User: Which surface of the target does this binder cover?

The target is the ACYPI008848 protein: MSYWKHFDVNVNELKDYFKTHKSVKEFQAHSSKVHSVGWSCDGKRLASCSFDKSVATFTLDKDRLNKEYTYKGHSGSVDQLCWHKSNPDLLSTASGDKTVKVWDVRHQKCSNTILTKGENINITWSPDGHTIAVGIKRT

The starting design is a 79-residue minibinder: GPPAAVYGNKIYLEDPSNEDIIAVPFKVSSEESAEKMLEKYKEVVKELYPDFNAEYPIDKKYDKKGEEYYMVIALARKR

Co-folded model of the target and the binder:
């Protein structure tokens, strides 16, 4: 896992970081730019969201990432996602269509659509799992 | 599950057995810091992985407080 860092790193420190290099395998997920990914709270599902207006879920079977489902319904770019903190079946997504959608990934359906006041720039579930906070860009 | 990154229309998962692709993401707070980080990436990748072709995408993102930050990724592929 690569760390998120906010400070300057000298070249020698960066070389040391690369020596534990993060070899990766790539997977085709969407037809356009992928904006975000995240693992469900139980680690069994990966979700992705994209400029192509879709949300996708995947399962990891040993060493293979398998597409589970593609969720359509947003009418604009899907920019952020957030899994529920304790229920691994609930995924929320925020889109440039000025909505947040909640997906029930076990039954592969949209369970709720929430209208927002503007372009959504981030999303998170409350710790108790009852509310969703959305950051909105005002321009 | 293993750490994941994105670039273009693809997802990248850590896989130590795949020696052909390396992805190293780094979060910085400003565009100036992203440009400085990119130059350091180029120097290190040239030294450690001379037989790889590399890209250095930069994505602007927003944190939980709504403050912008930049993700700089060194994505290197064996020739």

Reply: It covers the target helix carrying L14, K15 and F18, pairs with the target strand from V24 to F27, and reaches across to the target's V34 and W39. All structures and binding changes here are computed, with no measurement to confirm them.

User: Trial 1 makes G8E and E47L in the binder. G8 shares a backbone hydrogen bond with target V34, and E47 forms a salt bridge with target K15. Do these mutations strengthen the hold?

Reply: No, predicted binding gets weaker. E8 keeps the backbone bond, but L47 only grazes target V11 and K15, so the lost charge pairing may be responsible.

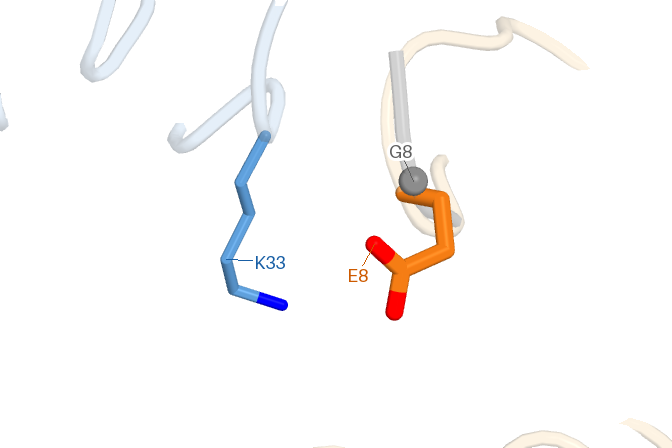
G8E beside target K33, with the old side chain gray, the new one orange and target residues blue. These views use one predicted model apiece and draw its polar contacts as dashes; the text counts only contacts that most of the models share.

User: Trial 2 combines E14A, D15E and E47I. E14 rests on target K22, D15 bonds to the backbone of target S23, and E47 pairs with target K15. Will the target be bound less tightly?

Reply: Yes, far less tightly in the prediction. The binder shifts, E15 and I47 lack steady contacts, and binder N18 and I21 lose their backbone links to the target. No single mutation can be blamed.

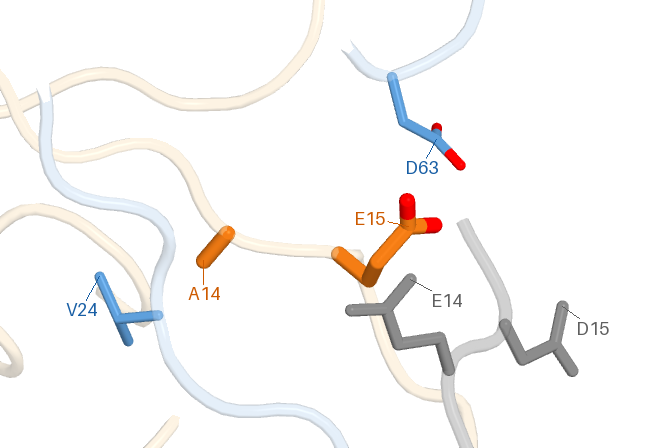
D15E and E14A near target V24 and D63, with the old binder laid onto the new pose.

User: In trial 3, do V6N and V45I weaken binding? V6 lies against target V34 and V37, and V45 against target F18.

Reply: No, predicted binding looks unaffected. N6 keeps its packing and bonds to the backbone of target V34, while I45 still meets target F18, so both seem adequate substitutes. Neither is kept.

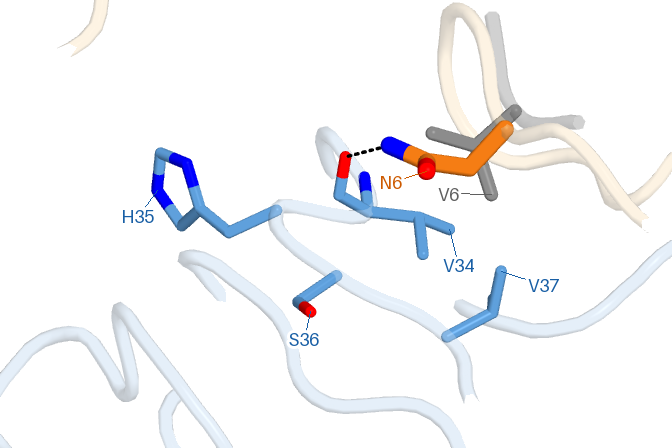
V6N with target V34, H35, S36 and V37.

User: Trial 4 makes E14Y and V24P. Binder E14 touches target K22, and binder V24 touches target Y17 and F18. Does this variant outperform the best design so far?

Reply: No, it is predicted to underperform badly, and its placement is too uncertain to read contacts from. Proline lacks a backbone NH and may disrupt the binder's strand, though tyrosine could contribute.

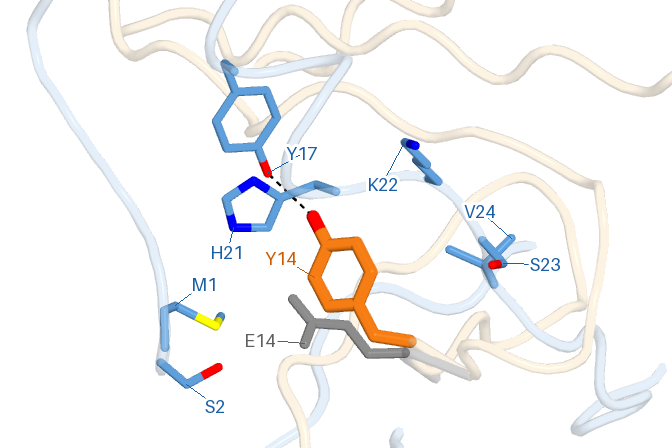
E14Y with target residues including H21, K22 and S23.

User: Trial 5 makes N18E and D63L. Binder N18 hydrogen-bonds with target S23 and V24, and the backbone of binder D63 with target N122. Do they reduce the hold?

Reply: Yes, the predicted hold is greatly reduced, and no reliable arrangement emerges. Possibly glutamate cannot replace the short asparagine amide that bonds to the target backbone, but that change is not tested alone.

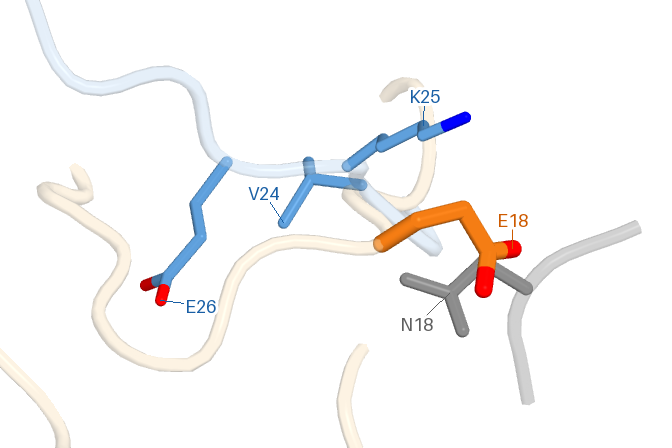
N18E near target V24, K25 and E26, with the variant laid onto the earlier design's pose.

User: Trial 6 brings L13Q, E43Q and V45A. L13 sits against target F27 and L65, E43 against target V11, and V45 against target F18. What happens to binding?

Reply: It probably deteriorates sharply, according to the prediction. Q13 finds new hydrogen bonds but leaves target F27, Q43 has no steady contact, and A45 scarcely reaches target F18. Lost hydrophobic packing is a likely cause.

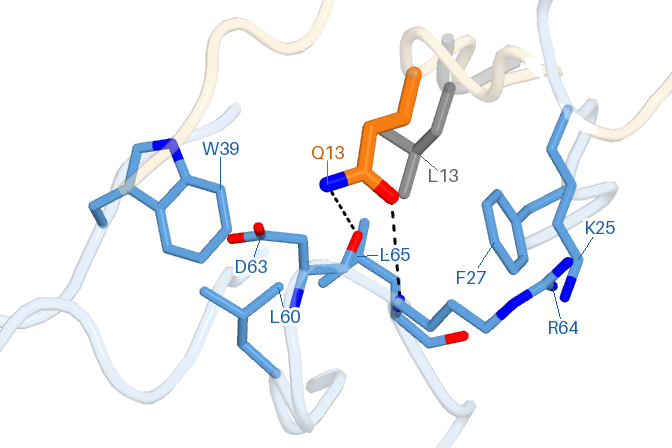
L13Q among target F27, W39, L60 and L65.

User: Trial 7 makes I21L and K64Q. I21 pairs with target V24 and touches target E26, while K64 brushes target N122. Do they strengthen the hold?

Reply: Yes, predicted binding strengthens, and both are carried forward. L21 keeps the same contacts, while Q64 hydrogen-bonds with target N122 and T124. Those added bonds may explain the gain.

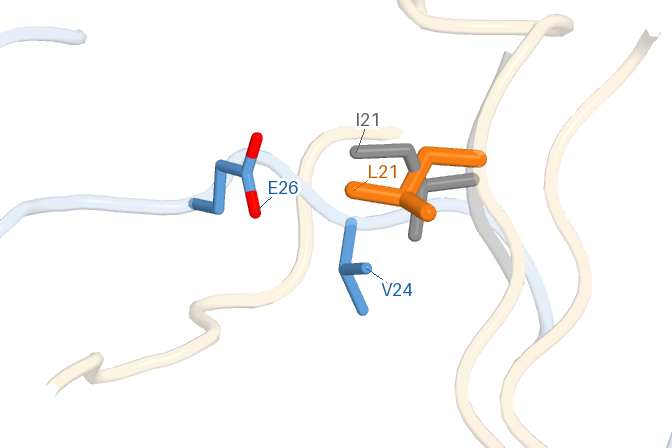
I21L beside target V24 and E26.

User: Trial 8 tries A5F, K27R and Y41F. A5 has no steady contact, K27 leans on target W4, and Y41 on target L14 and F18. Will the target be bound less tightly?

Reply: No, about equally tightly as modelled, and none is kept. F41 preserves the packing, suggesting that the ring matters more than the hydroxyl. F5 makes little contact, and R27 sits near the like-charged target K5.

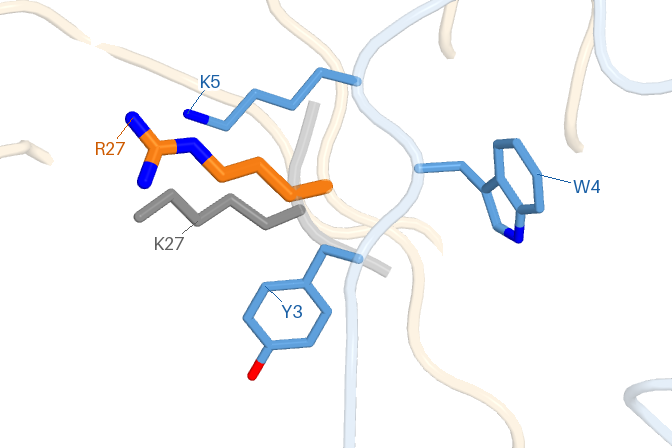
K27R with target Y3, W4 and K5.

User: Trial 9 makes L13V, M37L and K61R. L13 contacts target K25, F27 and L65, M37 touches target L14, and K61 bonds to the backbone of target H35. Do they weaken binding?

Reply: No, they are predicted to strengthen it, and all three are kept. V13 retains its backbone bond to target K25 and its packing with target F27, while L37 and R61 make little contact. Binder residues 9 to 11 gain packing but lose backbone bonds, so the contacts offer no clear explanation.

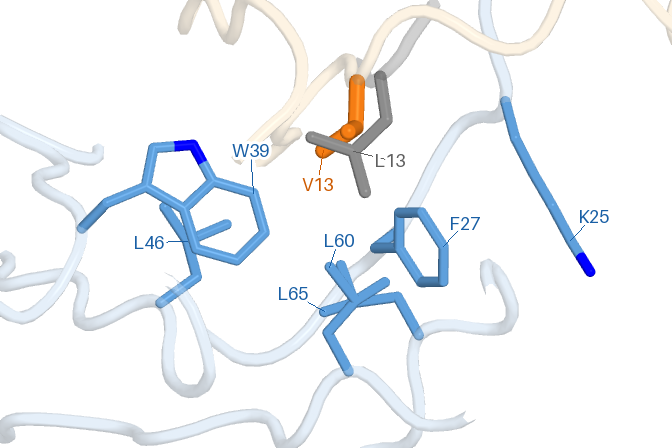
L13V among target K25, F27, L46 and L65.

User: Trial 10 pairs E14K with F26A. E14 now skims target residues 21 to 24, and F26 rests on target W4 and Y17. Does this outperform the best design so far?

Reply: No, they are predicted to perform alike, so the design stays unchanged. K14 bonds to the backbone of target T20, and A26 keeps only target W4. The ring at binder position 26 may be dispensable.

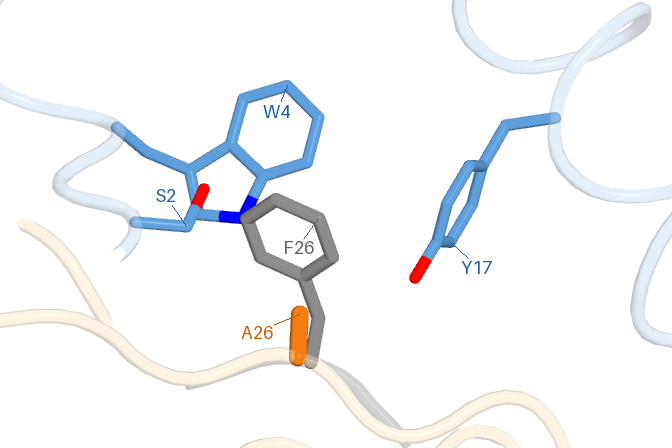
F26A with target S2, W4 and Y17.

User: Trial 11 makes Y12F and R77M. Y12 hydrogen-bonds to target E26, and R77 forms a salt bridge with it. Is the hold reduced?

Reply: Yes, the predicted hold is reduced. F12 still packs but has no hydroxyl to donate, and M77 loses steady contact. The target's carboxylate probably needs these polar partners, though their separate contributions are unknown.

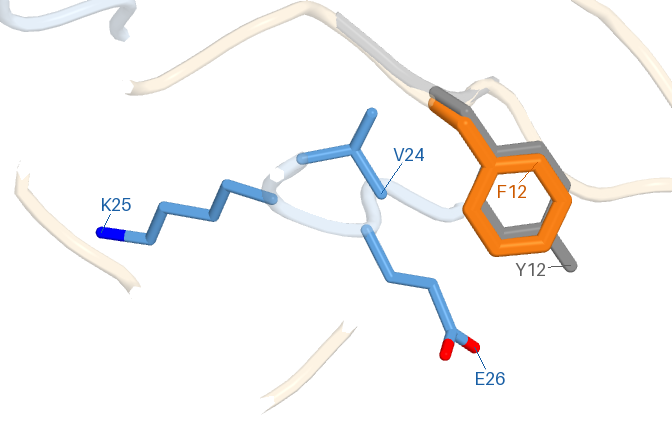
Y12F beside target V24, K25 and E26.

User: Trial 12 combines A5F and A23G. A5 has no lasting contact, while A23 pairs with the backbone of target K22 and touches target V24. What happens to binding?

Reply: It is expected to improve, and both are carried forward. G23 keeps the backbone bond, and F5 merely grazes target V24. A5F also appears in the level result of trial 8, which hints at glycine, but the contacts do not explain the gain.

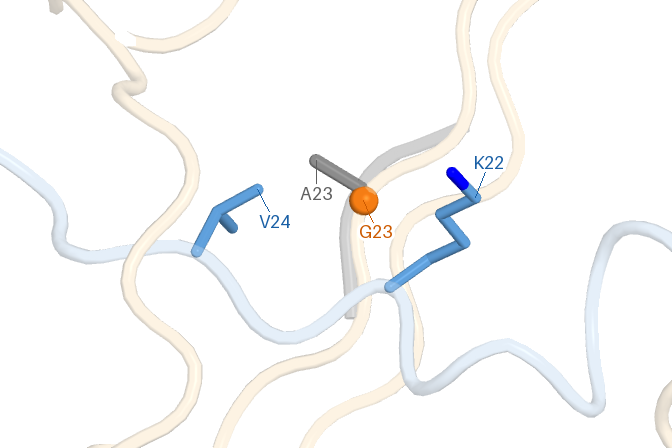
A23G with target K22 and V24.

User: Trial 13 makes P2W and G8V. P2 lies against target W39 and bonds to it through the backbone, and G8 pairs with target V34. Do they strengthen the hold?

Reply: No, computed binding gets weaker. Both backbone bonds survive, but W2 rests on target L60 and D63 instead of W39. That shift may cost something, as may replacing the flexible loop glycine, which trial 1 also removes.

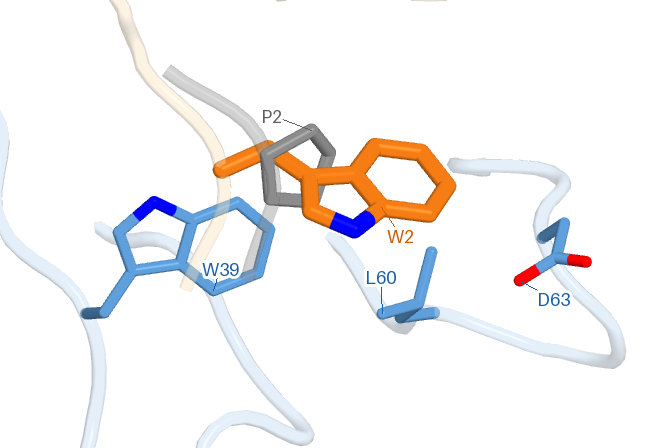
P2W with target W39, L60 and D63.

User: Trial 14 tries L21I and Q64E. L21 pairs with target V24, and the Q64 backbone bonds to target N122. Will the target be bound less tightly?

Reply: No, about equally tightly in the prediction, and neither is adopted. Both backbone bonds persist, which may be why these similarly sized side chains are tolerated.

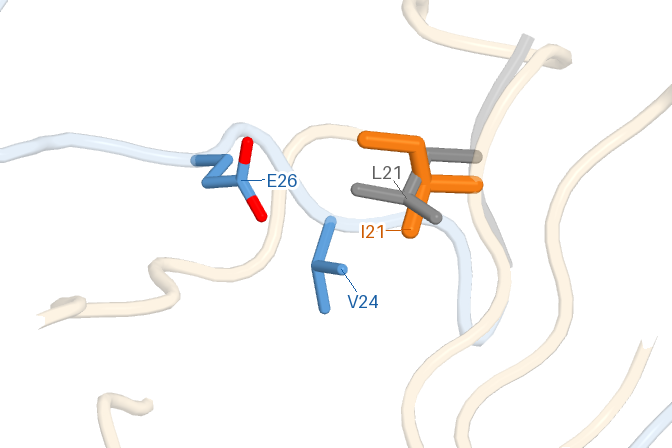
L21I beside target V24 and E26.

User: Trial 15 makes Y12K and L37Q. Y12 lies across target V24 and E26, bonding to the latter, and L37 brushes target V9 and L14. Do they weaken binding?

Reply: Yes, the predicted loss is large, even though K12 forms a salt bridge with target E26. Charge may be a poor replacement for the tyrosine ring, or polar Q37, which hardly meets the target, may unsettle the binder's helix.

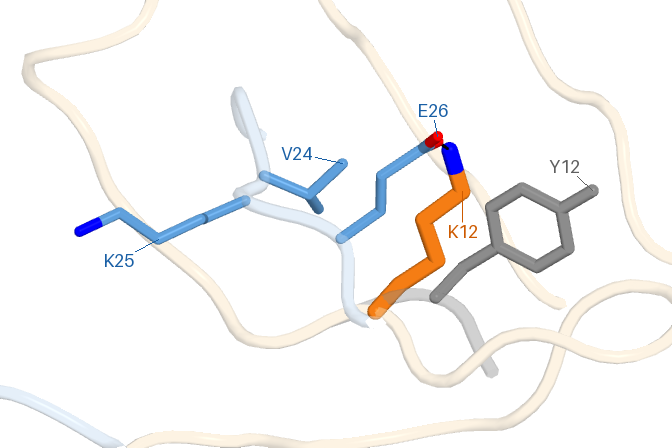
Y12K with target V24, K25 and E26.

User: Trial 16 brings E14D, D15W and E43I. E14 now forms a salt bridge with target K22, D15 contacts target S23 and K25, and E43 touches target V11. Does this outperform the best design so far?

Reply: No, they perform alike as modelled, so none is kept. D14 loses the salt bridge, I43 still meets target V11, and W15 keeps its backbone bond while spreading onto target F27, D63 and R64. Gains and losses may cancel.

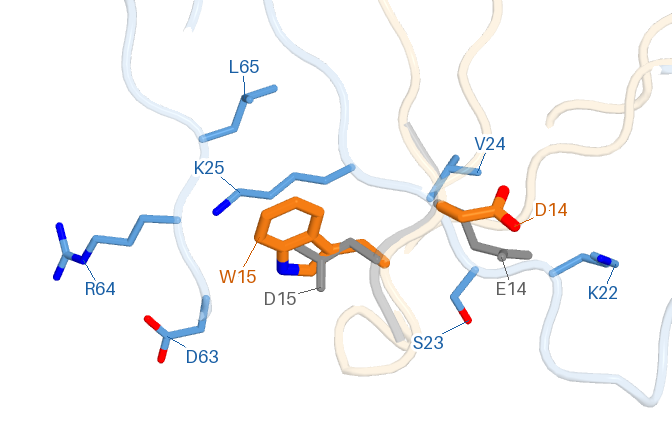
D15W and E14D with target K22, S23, K25, D63 and R64.

User: Trial 17 makes Y12Q and V44E. Y12 contacts target V24 and E26, and V44 nestles among target L14, K15 and F18. Do they reduce the hold?

Reply: Yes, the predicted hold drops greatly. Q12 loses target E26, and E44 gains a salt bridge with target K15 but leaves L14 and F18. The new charge pair apparently cannot repay those losses.

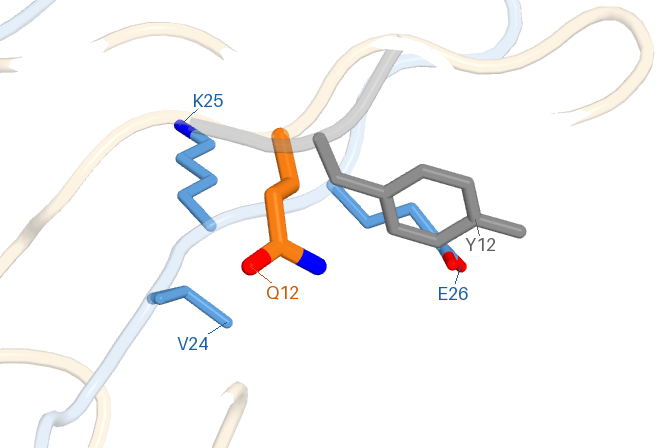
Y12Q beside target V24, K25 and E26.

User: Trial 18 pairs D15E with F26K. D15 contacts target S23 and K25, and F26 now lies against target L14 and Y17. What happens to binding?

Reply: It is expected to stay level, and neither is kept. E15 preserves its contacts, while K26 has no steady partner. This suggests that D15E alone does not explain trial 2, and again that binder position 26 is tolerant.

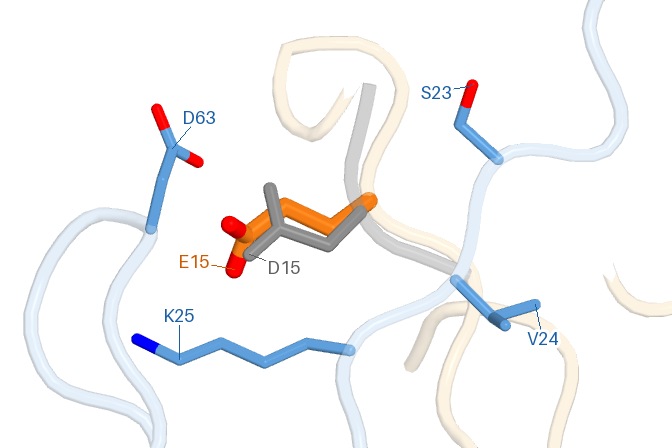
D15E with target S23, V24, K25 and D63.

User: Which design is best overall?

Reply: The one from trial 12, which carries A5F, L13V, I21L, A23G, M37L, K61R and K64Q. It is predicted to bind far better than the start, with a confidently modelled interface.

Its sequence is: GPPAFVYGNKIYVEDPSNEDLIGVPFKVSSEESAEKLLEKYKEVVKELYPDFNAEYPIDKRYDQKGEEYYMVIALARKR

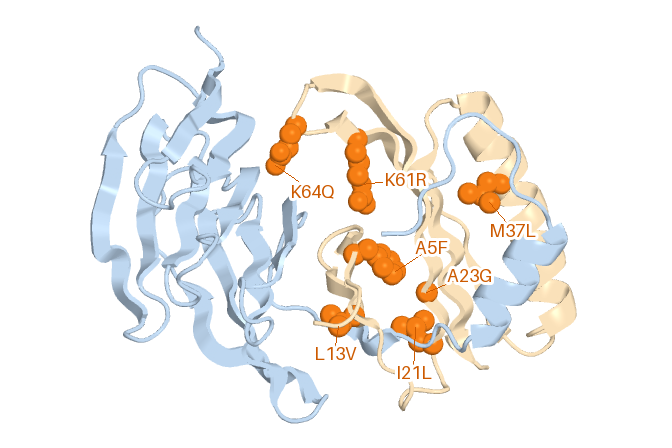
The whole final complex, with the target pale blue, the binder pale orange and side chains that differ from the start as orange spheres.

User: What does this target want from a binder?

Reply: The predictions favor backbone pairing with target residues 22 to 27, supplied by binder positions 11, 13, 15, 21 and 23 and supported by binder N18. They favor an aliphatic side chain at binder position 13 against target F27, and binder Y12 and R77 as partners for target E26. Along the target helix, they favor nonpolar packing from binder positions 24, 41, 44 and 45 around target F18, with binder E47 opposite target K15.

Binder positions 15 and 26 appear permissive. Because mutations come in groups, the cautions are inferences: avoid polar residues at binder positions 13 and 44, proline in the strand at 24, and replacing G8, Y12, N18 or E47. The predictions do not favor an added salt bridge that comes at the cost of hydrophobic packing.